The target is the bacterial ribonuclease VapC.

Target sequence: MALRLSLDTSFLIDLQRERLKSERDGPAHRFLRRHADAELFLSTVALGEFAEGFADTEDAIVRAVREQHTLVAIDEATALTYAGILRRLRRSGRLIGTNDLWIGVSSLTHGLAVVTANPEHFRRIDGLHVIAHREQGP

Starting minibinder sequence: SMEKAVAEVSKLLDDIKALAESEEAKKLAAETKSLVQAGASYNEIGDRYDQLAEALKDVDDPEIKDRMDSVAWFMIFNFDRADN

Computed backbone of the complex, before any changes:
């Protein structure tokens, strides 16, 4: 059964950077190649973070990214799970960035593995499957 | 689908050829399209796309830029396969 992958903003940024340098065998490219049959998802939070780096939401790249992924919104189950995890992280002194927490929790509640260049914060979310694309071998 | 992706990229490259003014860019757009339709490897198509992009680097036309960006991202998500 093919993986169900939530692509973090850092993954999309790596992919764009590799494309601009014509690095067609860079870590993000290799990851997509190995998982060509994976079902791709994108948190609306990650979409917003990625789109902020462009002139407008009408940029062809933003449109292509949106078209190639199933969007994941924050639903009630995600919001309530977020509150519990945030409370635990705060009490333990292990806070992570707000956007990363939303991306991670929405991935968790939808049964998705998060693919990221920055795995350490996501790994603070209990039960979340985290894949670090930069740590994958050639 | 792969058939759909090939058709979409081919259309974008036809548009780029029509919009481009230099004979070099027109030739490279047509060559890139031929490789796409022949099922060439991602690296081979990408190399020709890079030559096209270089030929267009000083062209300040948002219609060309939009289509070139669309081609690049369609290729990444649809043509970069281990067995292609």

All structures and outcomes here are computed predictions, and none has been measured in the laboratory.

## Variant 1: N78H and R81L

N78H replaces a binder helix 4 residue that grazes target Q68, and R81L replaces a loop residue resting on target A36. The pair ranks lower than the starting design, which remains the incumbent. The variant cannot be placed reliably on the target, so neither substitution can be singled out.

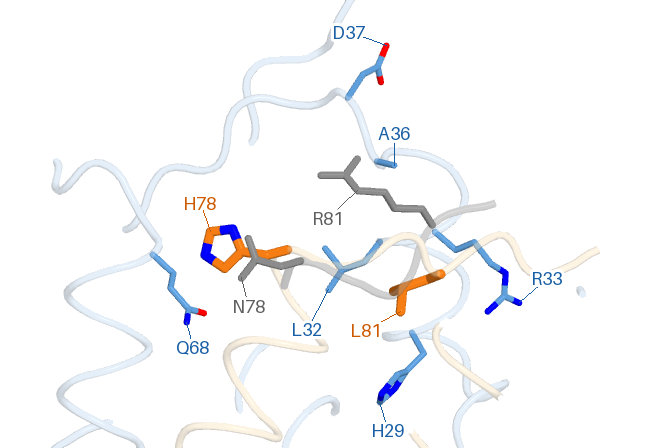
N78H and R81L near target R33, A36 and Q68, with old side chains in gray, new ones in orange and target residues in blue. These views use one predicted model apiece and draw its polar contacts as dashes; a bond that most other predictions lack is treated as absent in the text.

## Variant 2: Q37E

Binder Q37, in helix 2, has no consistent contact with the target. Q37E is predicted to be neutral and is not kept. Glutamate also finds no partner, which probably explains the tolerance, although binder F74 now rests against target Q68.

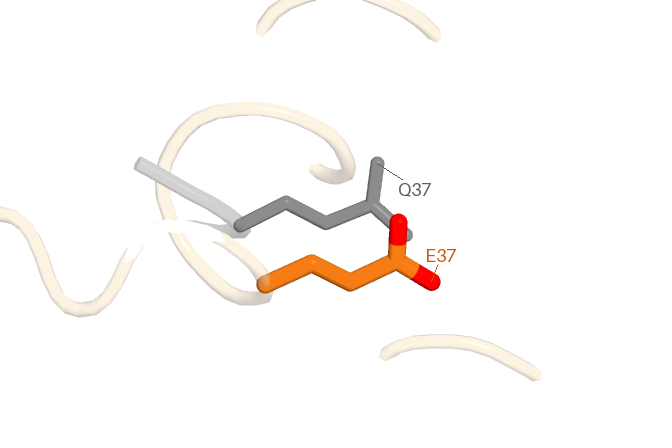
Q37E, with no target residue near enough to show.

## Variant 3: W73V

In helix 4, binder W73 lies against target L15, Q16, R19, F50, I61, A64 and V65 and hydrogen-bonds to Q16. With W73V, the modelled interface deteriorates. Valine reaches only target A64, suggesting that it is too small to fill this largely hydrophobic pocket. Its side chain also cannot donate a hydrogen bond.

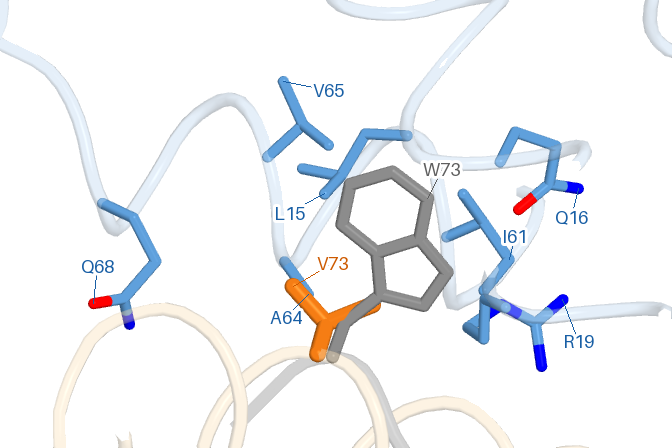
W73V among target L15, Q16, R19, I61, A64 and V65.

## Variant 4: K65I and D80E

Binder K65, in helix 4, only brushes target D59, while loop residue D80 lies against target R33 and forms a salt bridge with it. Together, K65I and D80E are expected to hurt. I65 has no stable partner, and E80 preserves both interactions with R33. New contacts also appear elsewhere, including a salt bridge from binder D47 to target R24, so the contacts do not explain the decline.

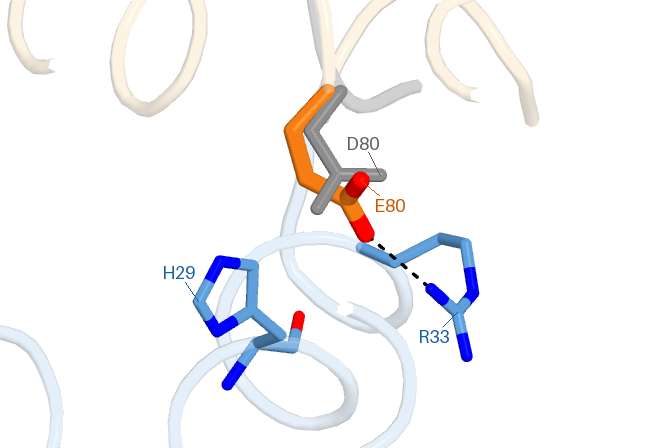
D80E beside target H29 and R33.

## Variant 5: D69N and D80E

Binder D69, in helix 4, forms a salt bridge with target R19 and touches I61, but sits near the like charge of target D59. Binder D80 pairs with target R33. Combining D69N with D80E is predicted to be deleterious. No reliable arrangement of the complex emerges. Removing the charge opposite R19 may contribute, but the two substitutions cannot be separated.

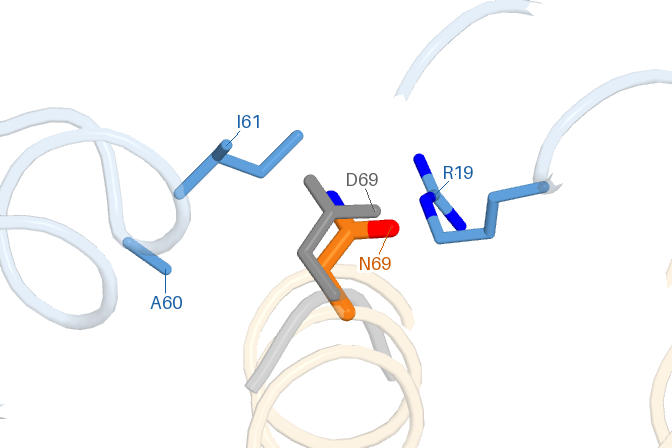
D69N near target R19, A60 and I61.

## Variant 6: G46D

Binder G46, in helix 3, hydrogen-bonds through its backbone to target R24. G46D ranks lower than the incumbent. The aspartate forms a salt bridge with R24, but binder Y42 loses its packing against target R24 and H29 and its hydrogen bond to H29. A side chain here probably disturbs a close fit that is worth more than the added charge pair.

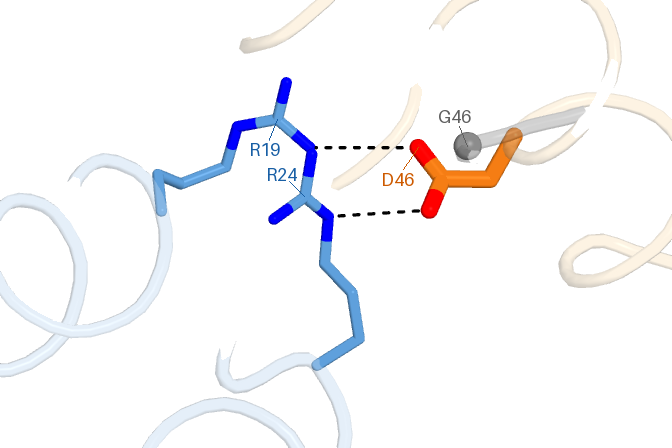
G46D alongside target R19 and R24.

## Variant 7: D66F

D66F replaces a binder helix 4 aspartate that forms a salt bridge with target R63. The ranking is essentially unchanged, and the incumbent stays. Phenylalanine lies against target A60 and R63, and this packing may compensate for the lost charge pair.

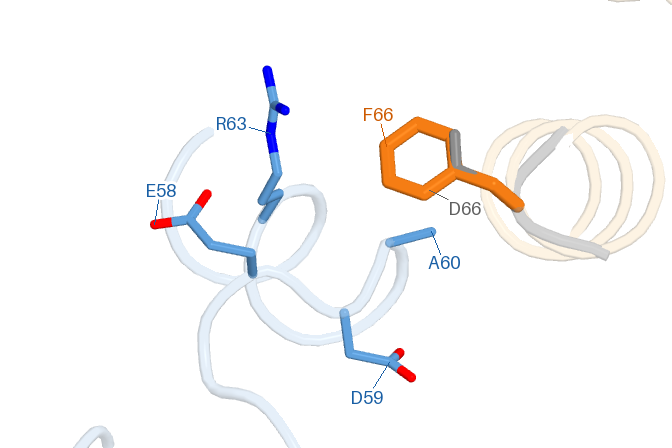
D66F near target D59, A60 and R63.

## Variant 8: F74K

Binder F74, in helix 4, makes only glancing contact with target E67 and Q68. With F74K, the modelled interface improves, and this variant becomes the incumbent. Lysine forms a salt bridge with E67. A flexible, positive side chain appears to suit this polar patch better than a poorly engaged aromatic ring.

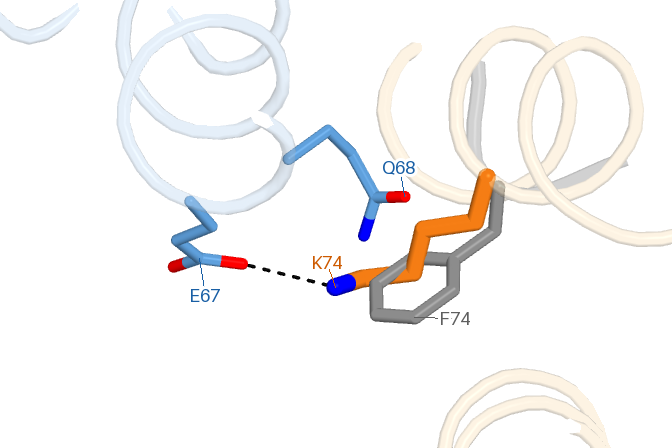
F74K opposite target E67 and Q68.

## Variant 9: D50L

In helix 3, binder D50 has a hydrogen bond to target S22 and a salt bridge with target R24. D50L is expected to hurt. Leucine merely rests on S22, while binder Y42 loses its hold on target H29 and binder G46 its hydrogen bond to R24. Binder N43 and D47 engage R24 instead, but apparently cannot replace the original polar network.

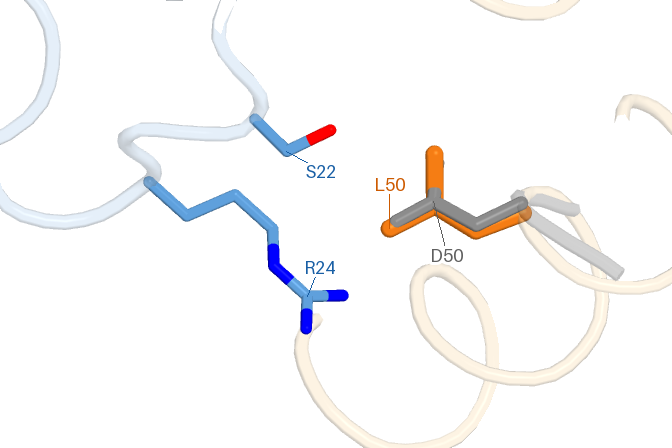
D50L beside target S22 and R24.

## Variant 10: D66L

D66L puts leucine in place of the binder aspartate paired with target R63. The variant ranks far lower than the incumbent. Leucine touches only target A60, whereas phenylalanine also reached R63. Losing the arginine contact without substitute packing may account for the difference, although the two were tested in different incumbents.

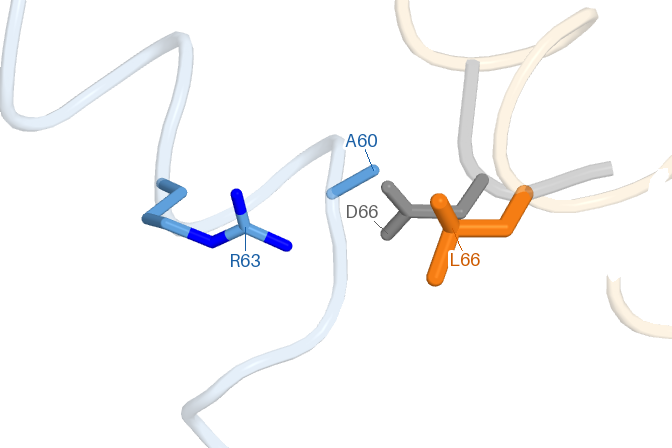
D66L next to target A60 and R63.

## Variant 11: F77Y

Binder F77, in helix 4, sits among target L15, L32, L40, Q68 and H69. F77Y is predicted to be beneficial and joins F74K in the incumbent. Tyrosine retains those neighbours and adds a hydrogen bond to H69, so its hydroxyl probably satisfies a polar group at the edge of a hydrophobic pocket. Elsewhere, binder D47 gains a salt bridge with target R24, and binder W73 regains contact with target A64.

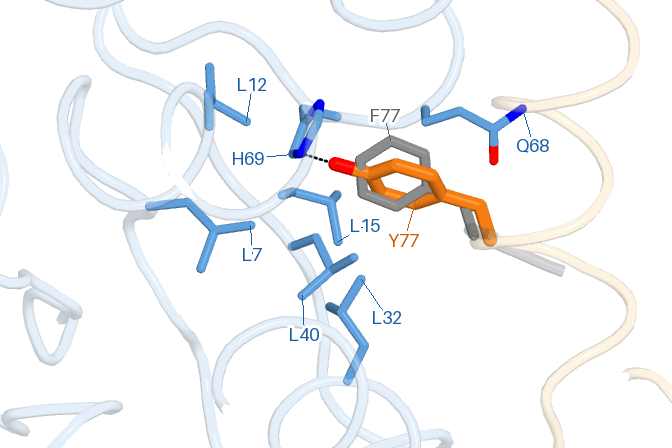
F77Y among target L15, L32, L40, Q68 and H69.

## Variant 12: D69N and R81F

Binder D69 pairs with target R19 near I61 and D59, and binder R81 only skims target R33 in the incumbent. The modelled interface deteriorates with D69N and R81F. N69 keeps the I61 contact but loses the salt bridge, F81 remains marginal, and binder D80 disengages from R33. The lost charge pairs plausibly outweigh any relief of repulsion from D59, though neither substitution is tested alone.

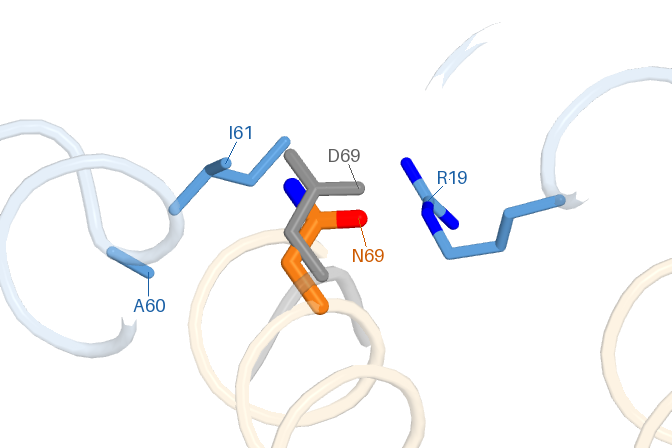
D69N with target R19, A60 and I61.

## Variant 13: D66N

D66N exchanges the binder aspartate facing target R63 for an uncharged residue of similar size. It is predicted to be deleterious. Like leucine, asparagine contacts only target A60, again suggesting a cost when the salt bridge is removed without compensating packing on R63.

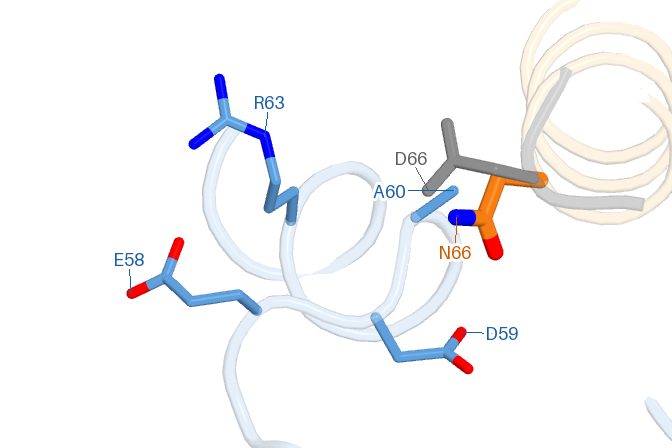
D66N near target D59, A60 and R63.

## Variant 14: D66E and Y77H

D66E lengthens the binder side chain paired with target R63. Y77H replaces the binder ring that lies against target L15, L32 and L40 and hydrogen-bonds to H69. The combination is expected to hurt severely. The binder's placement is too uncertain to assign contacts. The smaller, more polar histidine may fit the leucine-lined pocket poorly, but D66E could also contribute.

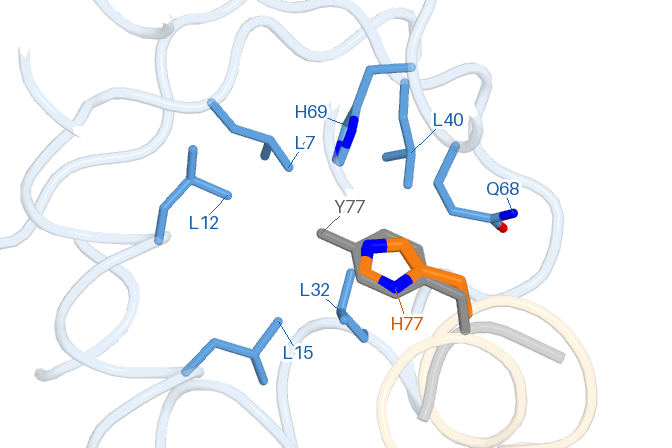
Y77H among target L15, L32, L40, Q68 and H69.

## Variant 15: Y77L and A82Y

Y77L alters the same binder pocket residue, while A82Y enlarges a loop residue that lightly touches target R33 and A36. The modelled interface deteriorates sharply. L77 keeps contact with target Q68 and H69 but loses the leucines and the hydrogen bond, and Y82 finds no lasting partner. Binder W73 and I76 also lose contact with target A64 and H29, respectively. An underfilled pocket is a likely cause, although Y77L is not isolated.

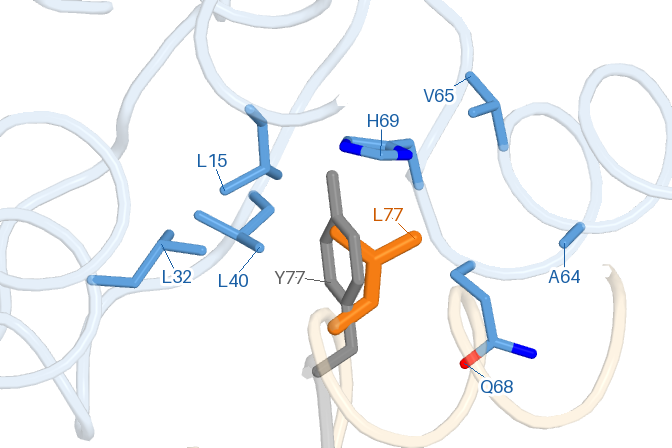
Y77L near target L15, L32, L40, Q68 and H69.

## Variant 16: D47Q and Y77L

Binder D47, in helix 3, forms a salt bridge with target R24, and binder Y77 spans the pocket between the target leucines and H69. With D47Q and Y77L, the design ranks far lower. Q47 scarcely reaches R24, and L77 retains only target Q68. Binder W73 and I76 lose the same contacts as in variant 15, while binder R81 gains contacts with target A38 and L40. Two large declines sharing Y77L point to the importance of the ring, without clearing the accompanying substitutions.

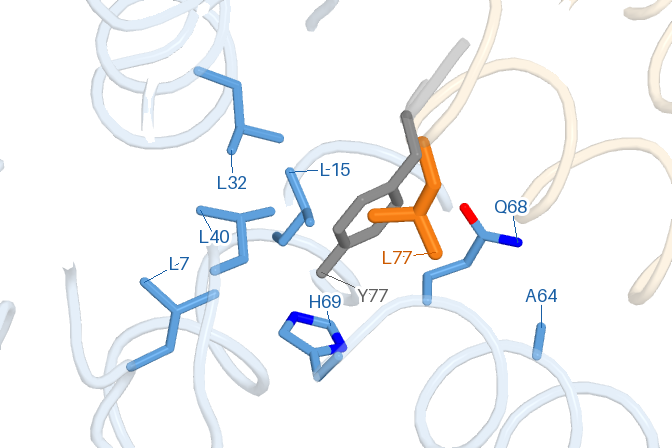
Y77L with target L15, L32, L40, A64 and Q68.

## Variant 17: E8R

Binder E8, in helix 1, lies near the like charge of target E67. E8R is predicted to be deleterious. Arginine forms a salt bridge with E67, so the contacts alone do not account for the result. One possibility is that it competes with binder K74, which already pairs with that glutamate.

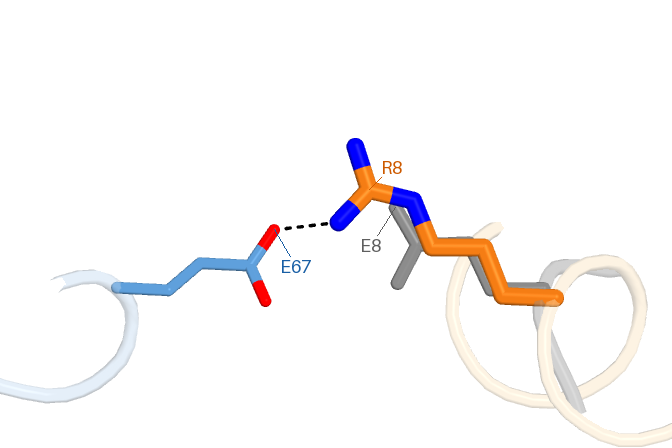
E8R opposite target E67.

## Variant 18: P62D and D80N

Binder P62, in helix 4, has no persistent target contact, and loop residue D80 forms a salt bridge with target R33. Together, P62D and D80N are expected to help, and both enter the incumbent. D62 also lacks a target partner, while N80 stays against R33 and hydrogen-bonds to both R33 and the backbone of target H29. An amide, able to donate as well as accept hydrogen bonds, may suit this site better than a carboxylate. An effect of P62D on the binder's own helix cannot be excluded.

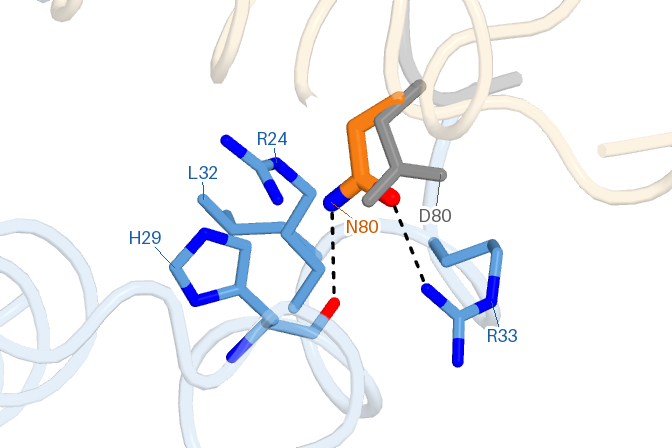
D80N beside target H29, L32 and R33.

## Variant 19: S70T

Binder S70, in helix 4, has marginal contact with target A60 and R63. S70T is predicted to be neutral and is not adopted. Threonine just brushes A60, and binder D66 loses its salt bridge with R63. That bridge therefore seems dispensable in some settings.

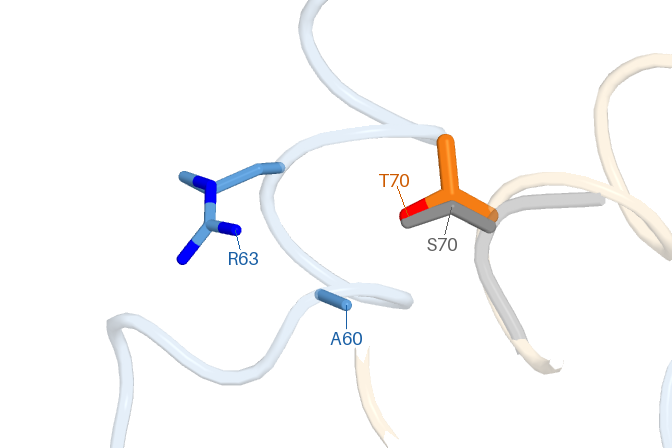
S70T near target A60 and R63.

## Final design

The best design is variant 18, which carries P62D, F74K, F77Y and D80N. It ranks far higher than the starting design, and its interface is predicted with confidence.

Final minibinder sequence: SMEKAVAEVSKLLDDIKALAESEEAKKLAAETKSLVQAGASYNEIGDRYDQLAEALKDVDDDEIKDRMDSVAWKMIYNFNRADN

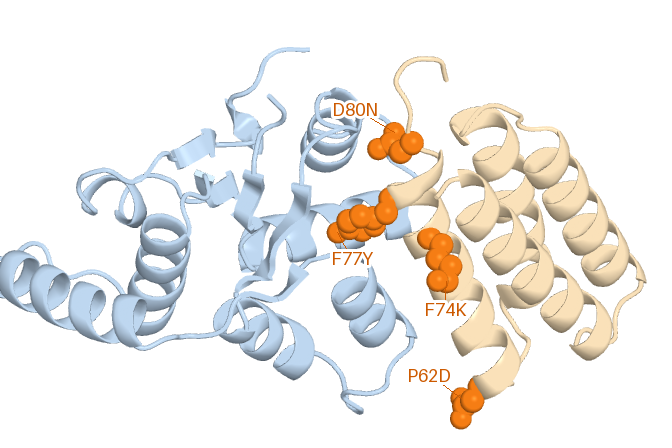
The final complex, with the target in pale blue, the binder in pale orange and side chains that differ from the start as orange spheres.

## What the predictions favor

The predictions favor two large aromatic anchors on binder helix 4, each combining packing with a hydrogen bond. W73 fills the pocket around target L15, F50, I61 and V65 and bonds to Q16. Y77 lies against target L15, L32 and L40 and bonds to H69. Binder A72 and I76 extend this packing over target R19.

Around this core, the preferred side chains are mostly polar. Binder K74 pairs with target E67, and binder D69 with target R19. At binder position 66, facing target R63, aspartate is favored over leucine or asparagine, while phenylalanine is tolerated. On binder helix 3, Y42, G46, D47 and D50 hold target R24 and its neighbours S22 and H29. In the binder loop, N80 links target H29 and R33, although its benefit is seen only alongside P62D.

The predictions argue against shrinking either anchor, putting aspartate in place of binder G46, replacing D50 with leucine, or adding an arginine at position 8 when K74 already engages target E67. A new salt bridge is not enough in itself: the single substitutions that improve the modelled interface add a polar interaction while leaving the established packing intact.